# Mutating a Minibinder Against a DUF4176 Protein, Step by Step

The target is a DUF4176 domain-containing protein from *Listeria grayi*.

Target sequence: MLTKDALPIGSIVYLKKSLKKIMITGRLIIDSEKEEQVVFDYSGCEYPKGVVDETILAFNQEDITDVRYRGYSDDDEEELIKRMMEWQEEELGLKQQEEASELEL

Starting binder, the first baseline: NEIRKMINPNLGVLAKSEEEALRIALEEFKKRLRRMGLDPEKIEIKAYKVKSGVDEEAKKDGYVYVFRFRADLPLQ

In silico complex, binder last:
């Protein structure tokens, strides 16, 4: 789940089970297979190759083993992080509300 | 959730039947995998129907079928 310390796009990281540098290309990535949706904190590509094909690499904060470079951040990034965190809270709130309404009398 | 590496494009094909459309789209997806240096014969490929057909007016030339393919790729 993303927090106010979310890595900006352009950040360079290492992930579990890989020795390759990964550049963060996106945040809040939804992967759907059949009818199940999974939300990932990040997407990335190999550094320095960049985005060279249709491959999607999706991962979460806990998969990052090292941050080699933290990308550019300004007020636009801060506003976007705020919106993303609000979206995450809304999704969590909706799921909790659904669980509470499952009870029948 | 574990790290995922995948390719999952939507591919649309104009064809007279869903079976023909799937064959054409699957071959195109396999070509993409080969261009990436992957062997489609060693990769599990899944396909899902996204939508098919248009109005009756397009029936003469066939229908547009859209498939979503998925291949999960090794992290290395």
């Amino acid at each position: 789940m993303l927090t106010k310390d979310a890595l900006p796009i352009g950040s360079i990281v290492y992930l579990k089970k890989s020795l390759k540098k990964i550049m963060i290309t996106g945040r809040l990535i939804i992967d759907s297979e059949k009818e199940e949706q999974v939300v990932f904190d990040y997407s990335g590509c190999e550094y320095p190759k960049g985005v060279v094909d249709e491959t999607i690499l999706a991962f979460n904060q806990e998969d990052i083993t090292d941050v080699r470079y933290r990308g550019y951040s300004d007020d636009d990034e801060e506003e976007l992080i705020k919106r993303m965190m609000e979206w995450q809270e809304e999704e969590l709130g909706l799921k909790q509300q659904e669980e509470a309404s499952e009870l029948e009398l | 959730n574990e790290i995922r590496k995948m390719i999952n494009p939507n591919l649309g094909v104009l064809a007279k039947s869903e079976e023909e459309a799937l064959r054409i789209a699957l071959e195109e997806f396999k070509k993409r995998l080969r261009r990436m240096g992957l062997d489609p014969e060693k990769i599990e490929i899944k396909a899902y129907k996204v939508k098919s057909g248009v109005d009756e007016e397009a029936k003469k030339d066939g229908y547009v079928y859209v498939f979503r393919f998925r291949a999960d790729l090794p992290l290395q």

Everything here, structures and outcomes alike, was computed rather than measured: the binding calls are predictions based on how a model rated each interface.

## 1. N1M and M6I

Under the N1M and M6I variant, interaction with the target was predicted to be disfavoured, so the baseline stayed as it was. Binder residue 1, in the leading loop, lay against the target's V38 and F40 both before and after. Binder residue 6, on the first strand, kept its backbone H-bond to the target's I56, but its side chain lost contact with D31 and I56. Isoleucine is shorter than methionine, which may explain the lost reach. The binder's K46 also lost its salt bridge with the target's E33.

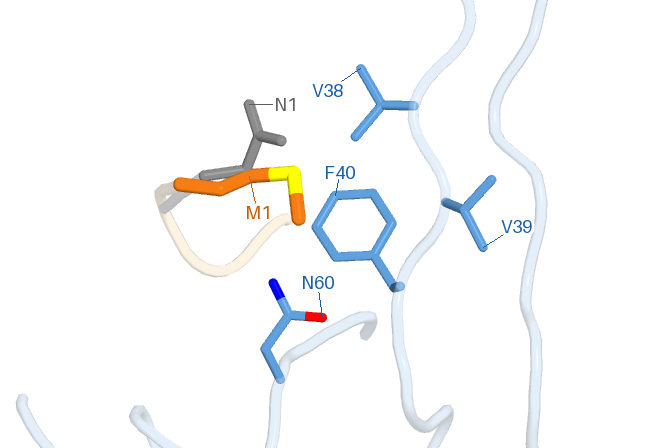
Close-up of N1M near the target's V38, V39, F40 and N60, with the old side chain in gray, the new one in orange and the target in blue. Only one of the repeated predictions is pictured each time, with dashes for its possible hydrogen bonds; only those that persist from model to model count as bonds in the text.

## 2. N1L and M6L

If N1L and M6L were engineered into the baseline, the target was predicted to find it an essentially unchanged partner, and the baseline was kept. L1 still rested on the target's V38 and F40. L6 held the backbone H-bond to I56 and covered that residue's side chain, though it no longer touched D31. Leucine probably served as a fair greasy substitute for methionine here. The binder's Q76 also gained a side-chain H-bond to the backbone of the target's K17.

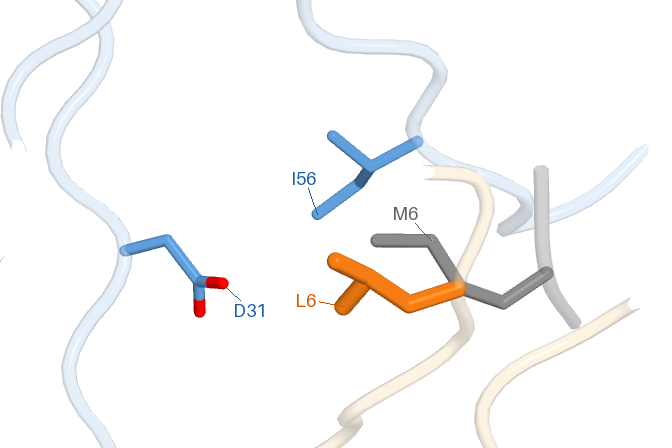
Close-up of M6L beside the target's D31 and I56.

## 3. I7W and R32H

Together, I7W and R32H appeared detrimental to predicted binding, and the baseline stood. On the first strand, I7 had touched the target's E54; W7 touched both E54 and T55. On the first helix, R32 had formed a salt bridge with E54, whereas H32 made no lasting contact. Histidine is mostly uncharged at neutral pH, so the lost charge pairing may have mattered. The binder's K5 also let go of the target's T55 and L57, so the wider aromatic may not have come free of cost.

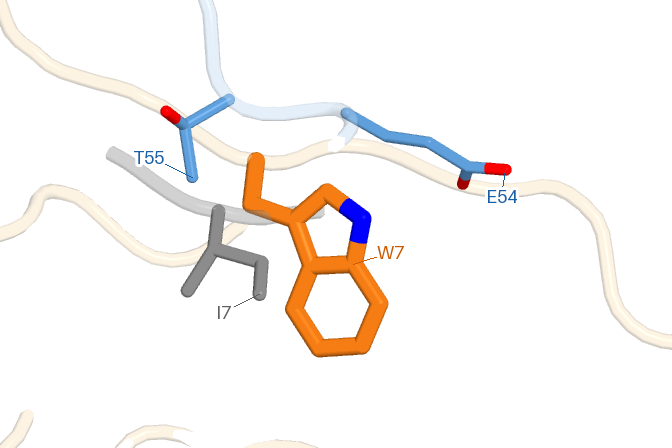
Close-up of I7W with the target's E54 and T55.

## 4. K5I and R70V

The binding call for K5I with R70V was strongly weakened relative to the baseline, again a prediction, and neither mutation was carried forward. In the baseline, K5 on the first strand lay along the target's T55 and L57, while R70 on the fourth strand formed salt bridges with D31 and E33. The model could not place this candidate reliably, so its new contacts cannot be read. Both mutations removed a positive charge, and R70V did so directly opposite two acids, a plausible source of trouble.

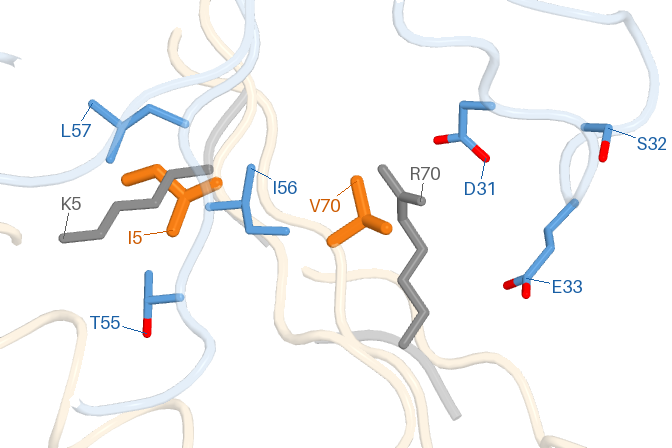
Close-up of K5I and R70V around the target's D31, S32, E33, T55, I56 and L57.

## 5. I7R and Y48H

Under the I7R and Y48H variant, interaction with the target was predicted to be strongly disfavoured, and the baseline remained. I7 had rested on the target's E54. Y48, on the third strand, had formed an H-bond to E33 and covered K34. No trustworthy pose emerged for the pair. An arginine near E54 might sound attractive on charge alone, but the contacts do not show why the candidate fell so far, or which mutation was responsible.

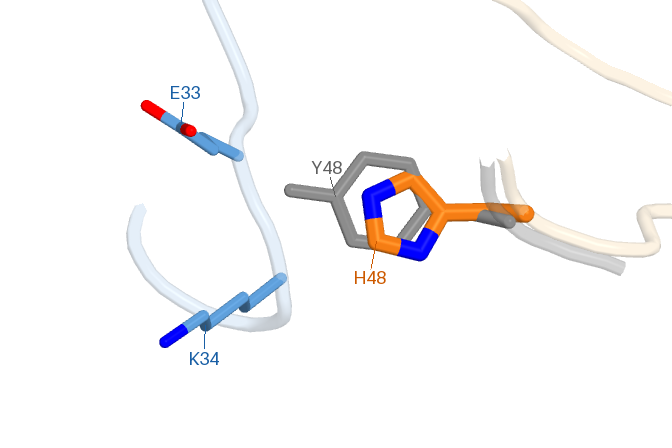
Close-up of Y48H, laid onto the earlier design's pose, near the target's E33 and K34.

## 6. E2L and N8M

If E2L and N8M were engineered into the baseline, the target was predicted to find it a far looser partner, so both were dropped. The original residues had made only light contact: E2, in the leading loop, with the target's F40, and N8, in the loop after the first strand, with D31 and I56. The binding pose became uncertain. Both mutations exchanged polar side chains for greasy ones, which may have suited these loops poorly, but such slight contacts do not account for so large a drop.

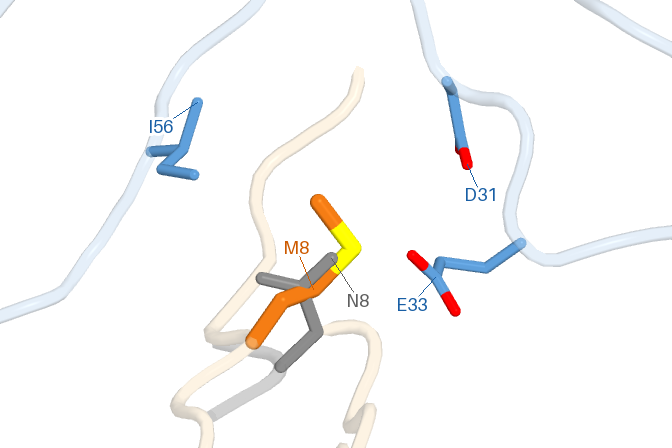
Close-up of N8M near the target's D31, E33 and I56.

## 7. M6Y and M36L

M6Y and M36L together appeared highly beneficial to predicted binding, and this candidate became the new baseline. Y6 kept everything M6 had: contact with the target's D31 and I56, and the backbone H-bond to I56. On the first helix, L36 kept M36's contact with D53 and added T55. Tyrosine may suit its spot because its ring can cover I56 while its hydroxyl tolerates the nearby acid. The two mutations arrived together, so the gain cannot be divided between them.

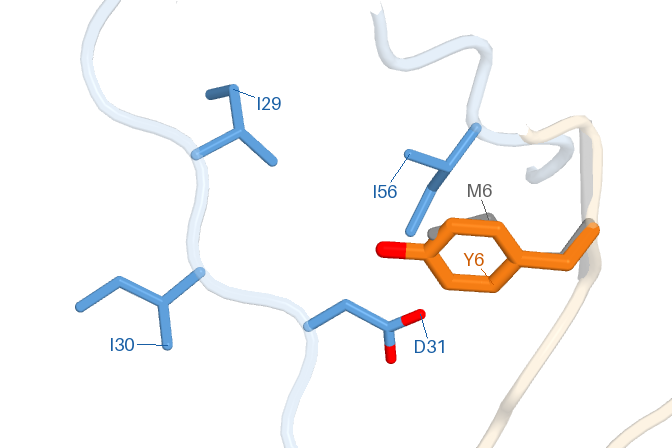
Close-up of M6Y among the target's I29, I30, D31 and I56.

## 8. N1A and R4Q

The binding call for N1A with R4Q was weakened relative to the baseline, as predicted by the model, and the baseline was retained. A1 kept the target's F40 but lost V38. On the first strand, R4 had formed a salt bridge with D31 and covered V38 and F40; Q4 instead formed an H-bond to K34 and kept only F40. Its backbone H-bond to A58 survived. Glutamine is neutral, so the lost charge pairing with D31 is a likely contributor. The binder's N8 gained an H-bond to E33, evidently not enough to compensate.

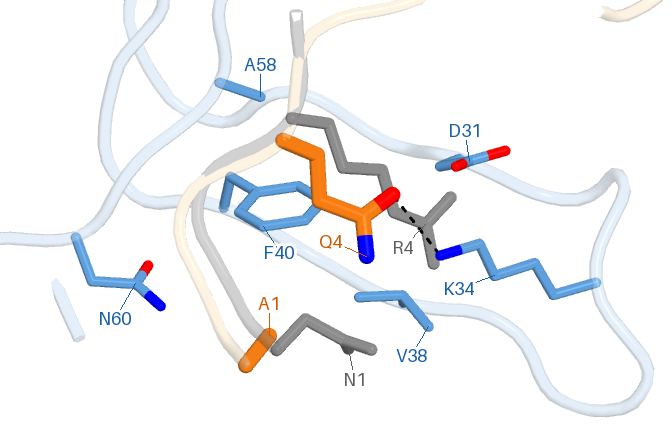
Close-up of R4Q and N1A with the target's D31, K34, V38, F40, A58 and N60.

## 9. K5R and K46R

Under the K5R and K46R variant, interaction with the target was predicted to be favoured, and both mutations entered the new baseline. R5 kept the same light contact with the target's T55, I56 and L57. On the third strand, K46 had formed a salt bridge with E33 while sitting close to the like-charged K34. R46 kept that salt bridge and also reached E102. Arginine's broader charged group may be better at serving two acids, though the effect of K46R was never separated from that of K5R.

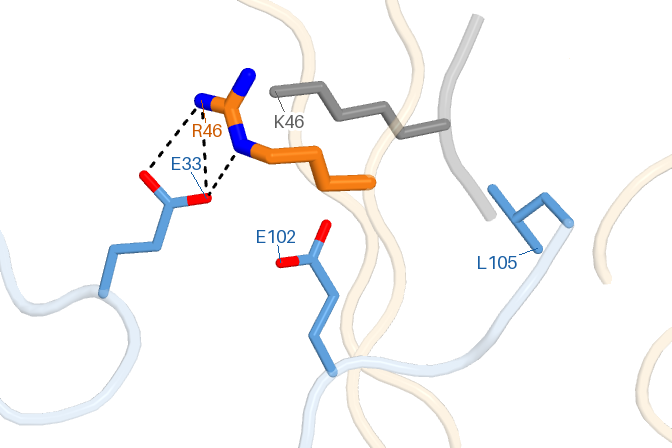
Close-up of K46R near the target's E33, E102 and L105.

## 10. N8G and K51Y

If N8G and K51Y were engineered into the baseline, the target was predicted to find it a much looser partner, and the baseline was unchanged. N8 had brushed the target's I56, while K51, in a loop, had made no steady contact at all. The model lost confidence in the pose. Glycine is unusually flexible and may have loosened the loop after the first strand, but the contacts themselves offer no explanation.

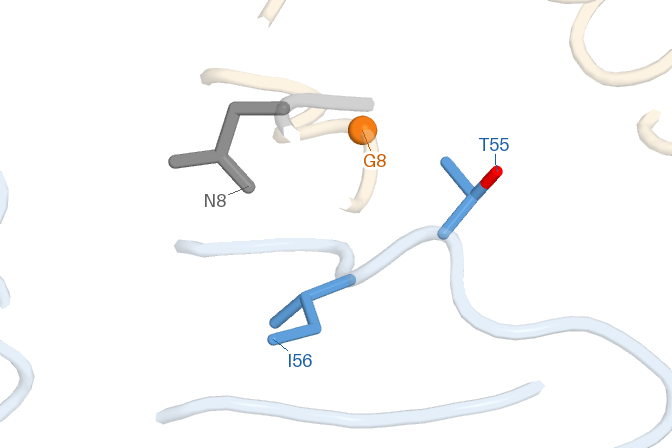
Close-up of N8G beside the target's T55 and I56.

## 11. R4Y and Y6F

R4Y and Y6F together appeared severely detrimental to predicted binding, and neither was kept. Y4 held on to the target's F40 and the backbone H-bond to A58, but lost the salt bridge with D31 and the contact with V38. F6 still covered I56 and kept its backbone H-bond there, yet no longer touched D31. The binder's N1 also came away from V38 and F40. Both new side chains were aromatic, but neither could replace the positive charge facing D31, which is probably part of the reason.

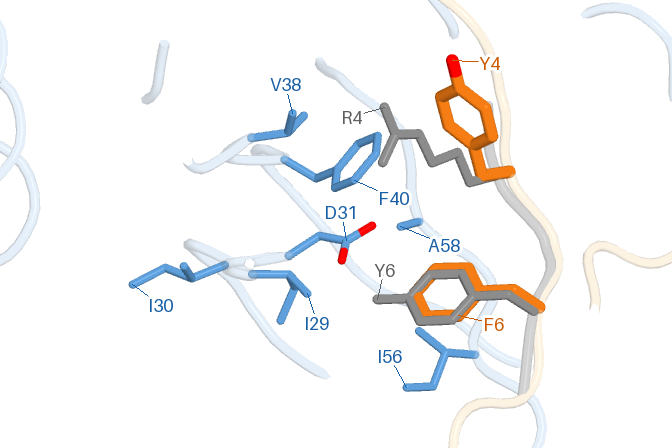
Close-up of R4Y and Y6F around the target's I29, I30, D31, V38, F40, I56 and A58.

## 12. L36R and I45Y

The binding call for L36R with I45Y was strongly weakened relative to the baseline, on the model's prediction, and the baseline stayed in place. R36 gained a salt bridge with the target's D53 but lost contact with T55. Y45, in the loop before the third strand, still lay against L105, as I45 had. Several salt bridges appeared, including one between the binder's R70 and the target's E33. The contacts therefore do not explain the size of the drop; they show that added charge pairs need not mean better predicted binding.

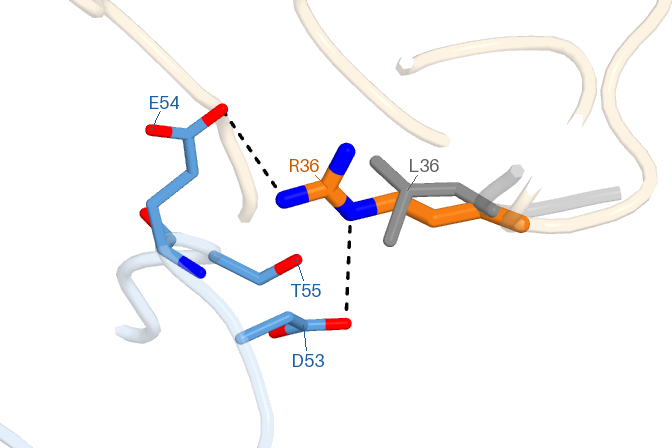
Close-up of L36R near the target's D53, E54 and T55.

## 13. E2I and R4A

Under the E2I and R4A variant, interaction with the target was predicted to be strongly disfavoured, so the baseline went forward unaltered. E2 had only grazed the target's F40, whereas R4 had paired with D31 and covered V38 and F40. The candidate's pose was too uncertain to read. Alanine can offer neither the charge nor the length of arginine, so losing R4 is a reasonable suspect, although E2I may have contributed.

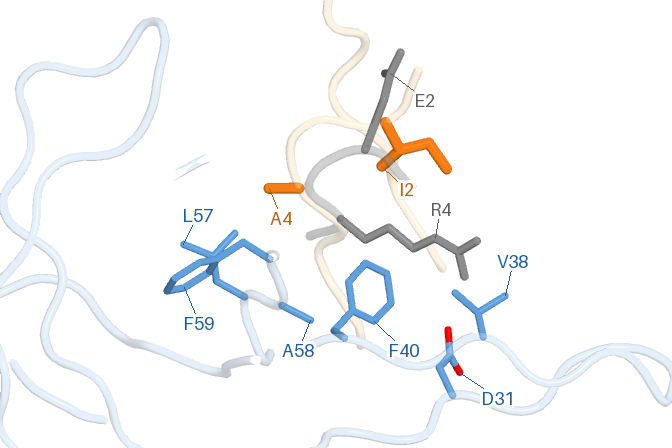
Close-up of R4A and E2I with the target's D31, V38, F40, L57, A58 and F59.

## 14. R5V and F67Q

If R5V and F67Q were engineered into the baseline, the target was predicted to find it a far looser partner, and the baseline was kept. R5 had lightly touched the target's T55, I56 and L57. F67, on the fourth strand, had covered L103. Again, no dependable pose was available. Replacing a greasy aromatic with polar glutamine beside a leucine plausibly hurt, but the share belonging to R5V is unknown.

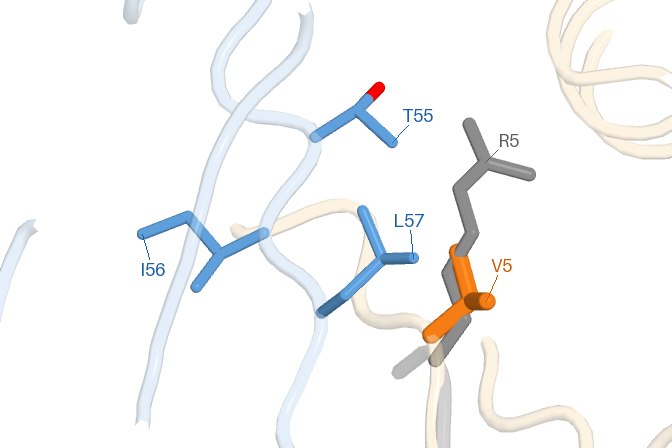
Close-up of R5V near the target's T55, I56 and L57.

## 15. A47L and K49R

A47L and K49R together appeared detrimental to predicted binding, and the baseline held. Both residues lie on the third strand, beside the target's tail. A47 had formed a backbone H-bond with L103 and touched L103 and L105, while K49 had rested on L103. Neither replacement kept a steady contact. Leucine is bulkier than alanine and may have crowded the tail away. The binder's Y48 also traded its H-bond to E33 for one to the backbone of S32.

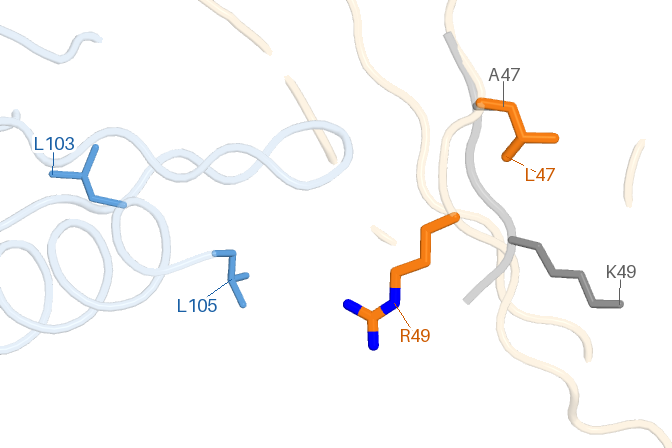
Close-up of A47L and K49R beside the target's L103 and L105.

## 16. N1P and Y6M

The binding call for N1P with Y6M was weakened relative to the baseline, once more a prediction, and neither mutation was adopted. P1 still covered the target's V38 and F40. M6 still touched D31 and I56 and kept the backbone H-bond to I56. The binder's R70 even gained a salt bridge with E33. The contact pattern does not explain the result, though the loss of tyrosine's ring is one possible factor.

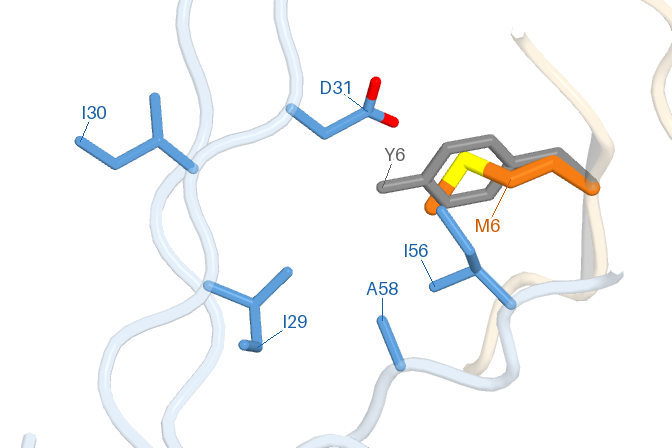
Close-up of Y6M among the target's I29, I30, D31, I56 and A58.

## The final design

The best candidate overall was the one from trial 9, carrying M6Y, M36L, K5R and K46R. It was predicted to bind far better than the starting design, with a confidently modelled interface.

Final binder: NEIRRYINPNLGVLAKSEEEALRIALEEFKKRLRRLGLDPEKIEIRAYKVKSGVDEEAKKDGYVYVFRFRADLPLQ

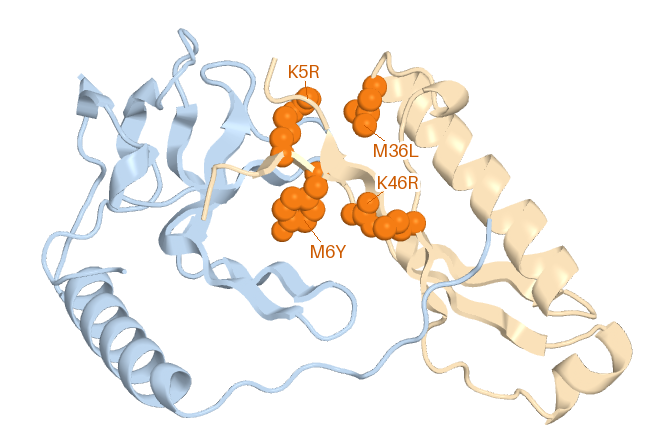
The whole final complex, with the target in pale blue, the binder in pale orange and the side chains that differ from the start as orange spheres.

## What this target wants from a binder

The predictions favored a binder whose first strand lies along the target's I56 to A58, with positive side chains facing its acids. Arginine at position 4 pairs with D31, and every candidate that replaced it fell. R46 and R70 serve the acidic patch at D31 and E33, while R32 pairs with E54. Position 5 accepted lysine or arginine; candidates with isoleucine or valine there did poorly. Each of these losses came with a second mutation, so none is proven to belong to one position.

Greasy and aromatic side chains fill the rest. Position 6 favored tyrosine over I56 and beside D31, and position 36 favored leucine against D53 and T55. I3 covers L15 and F59, while L22, I45 and F67 meet the target's tail at L103 and L105. There, a small alanine at position 47 appears to suit the close approach, and Y48 adds an H-bond to E33.

The predictions advise against removing positive charge opposite D31 and E33, adding bulk at position 47, or assuming that a new salt bridge will pay for a lost greasy contact. They also favored leaving E2 and N8 alone: every candidate that changed either fell sharply, for reasons the contacts do not reveal.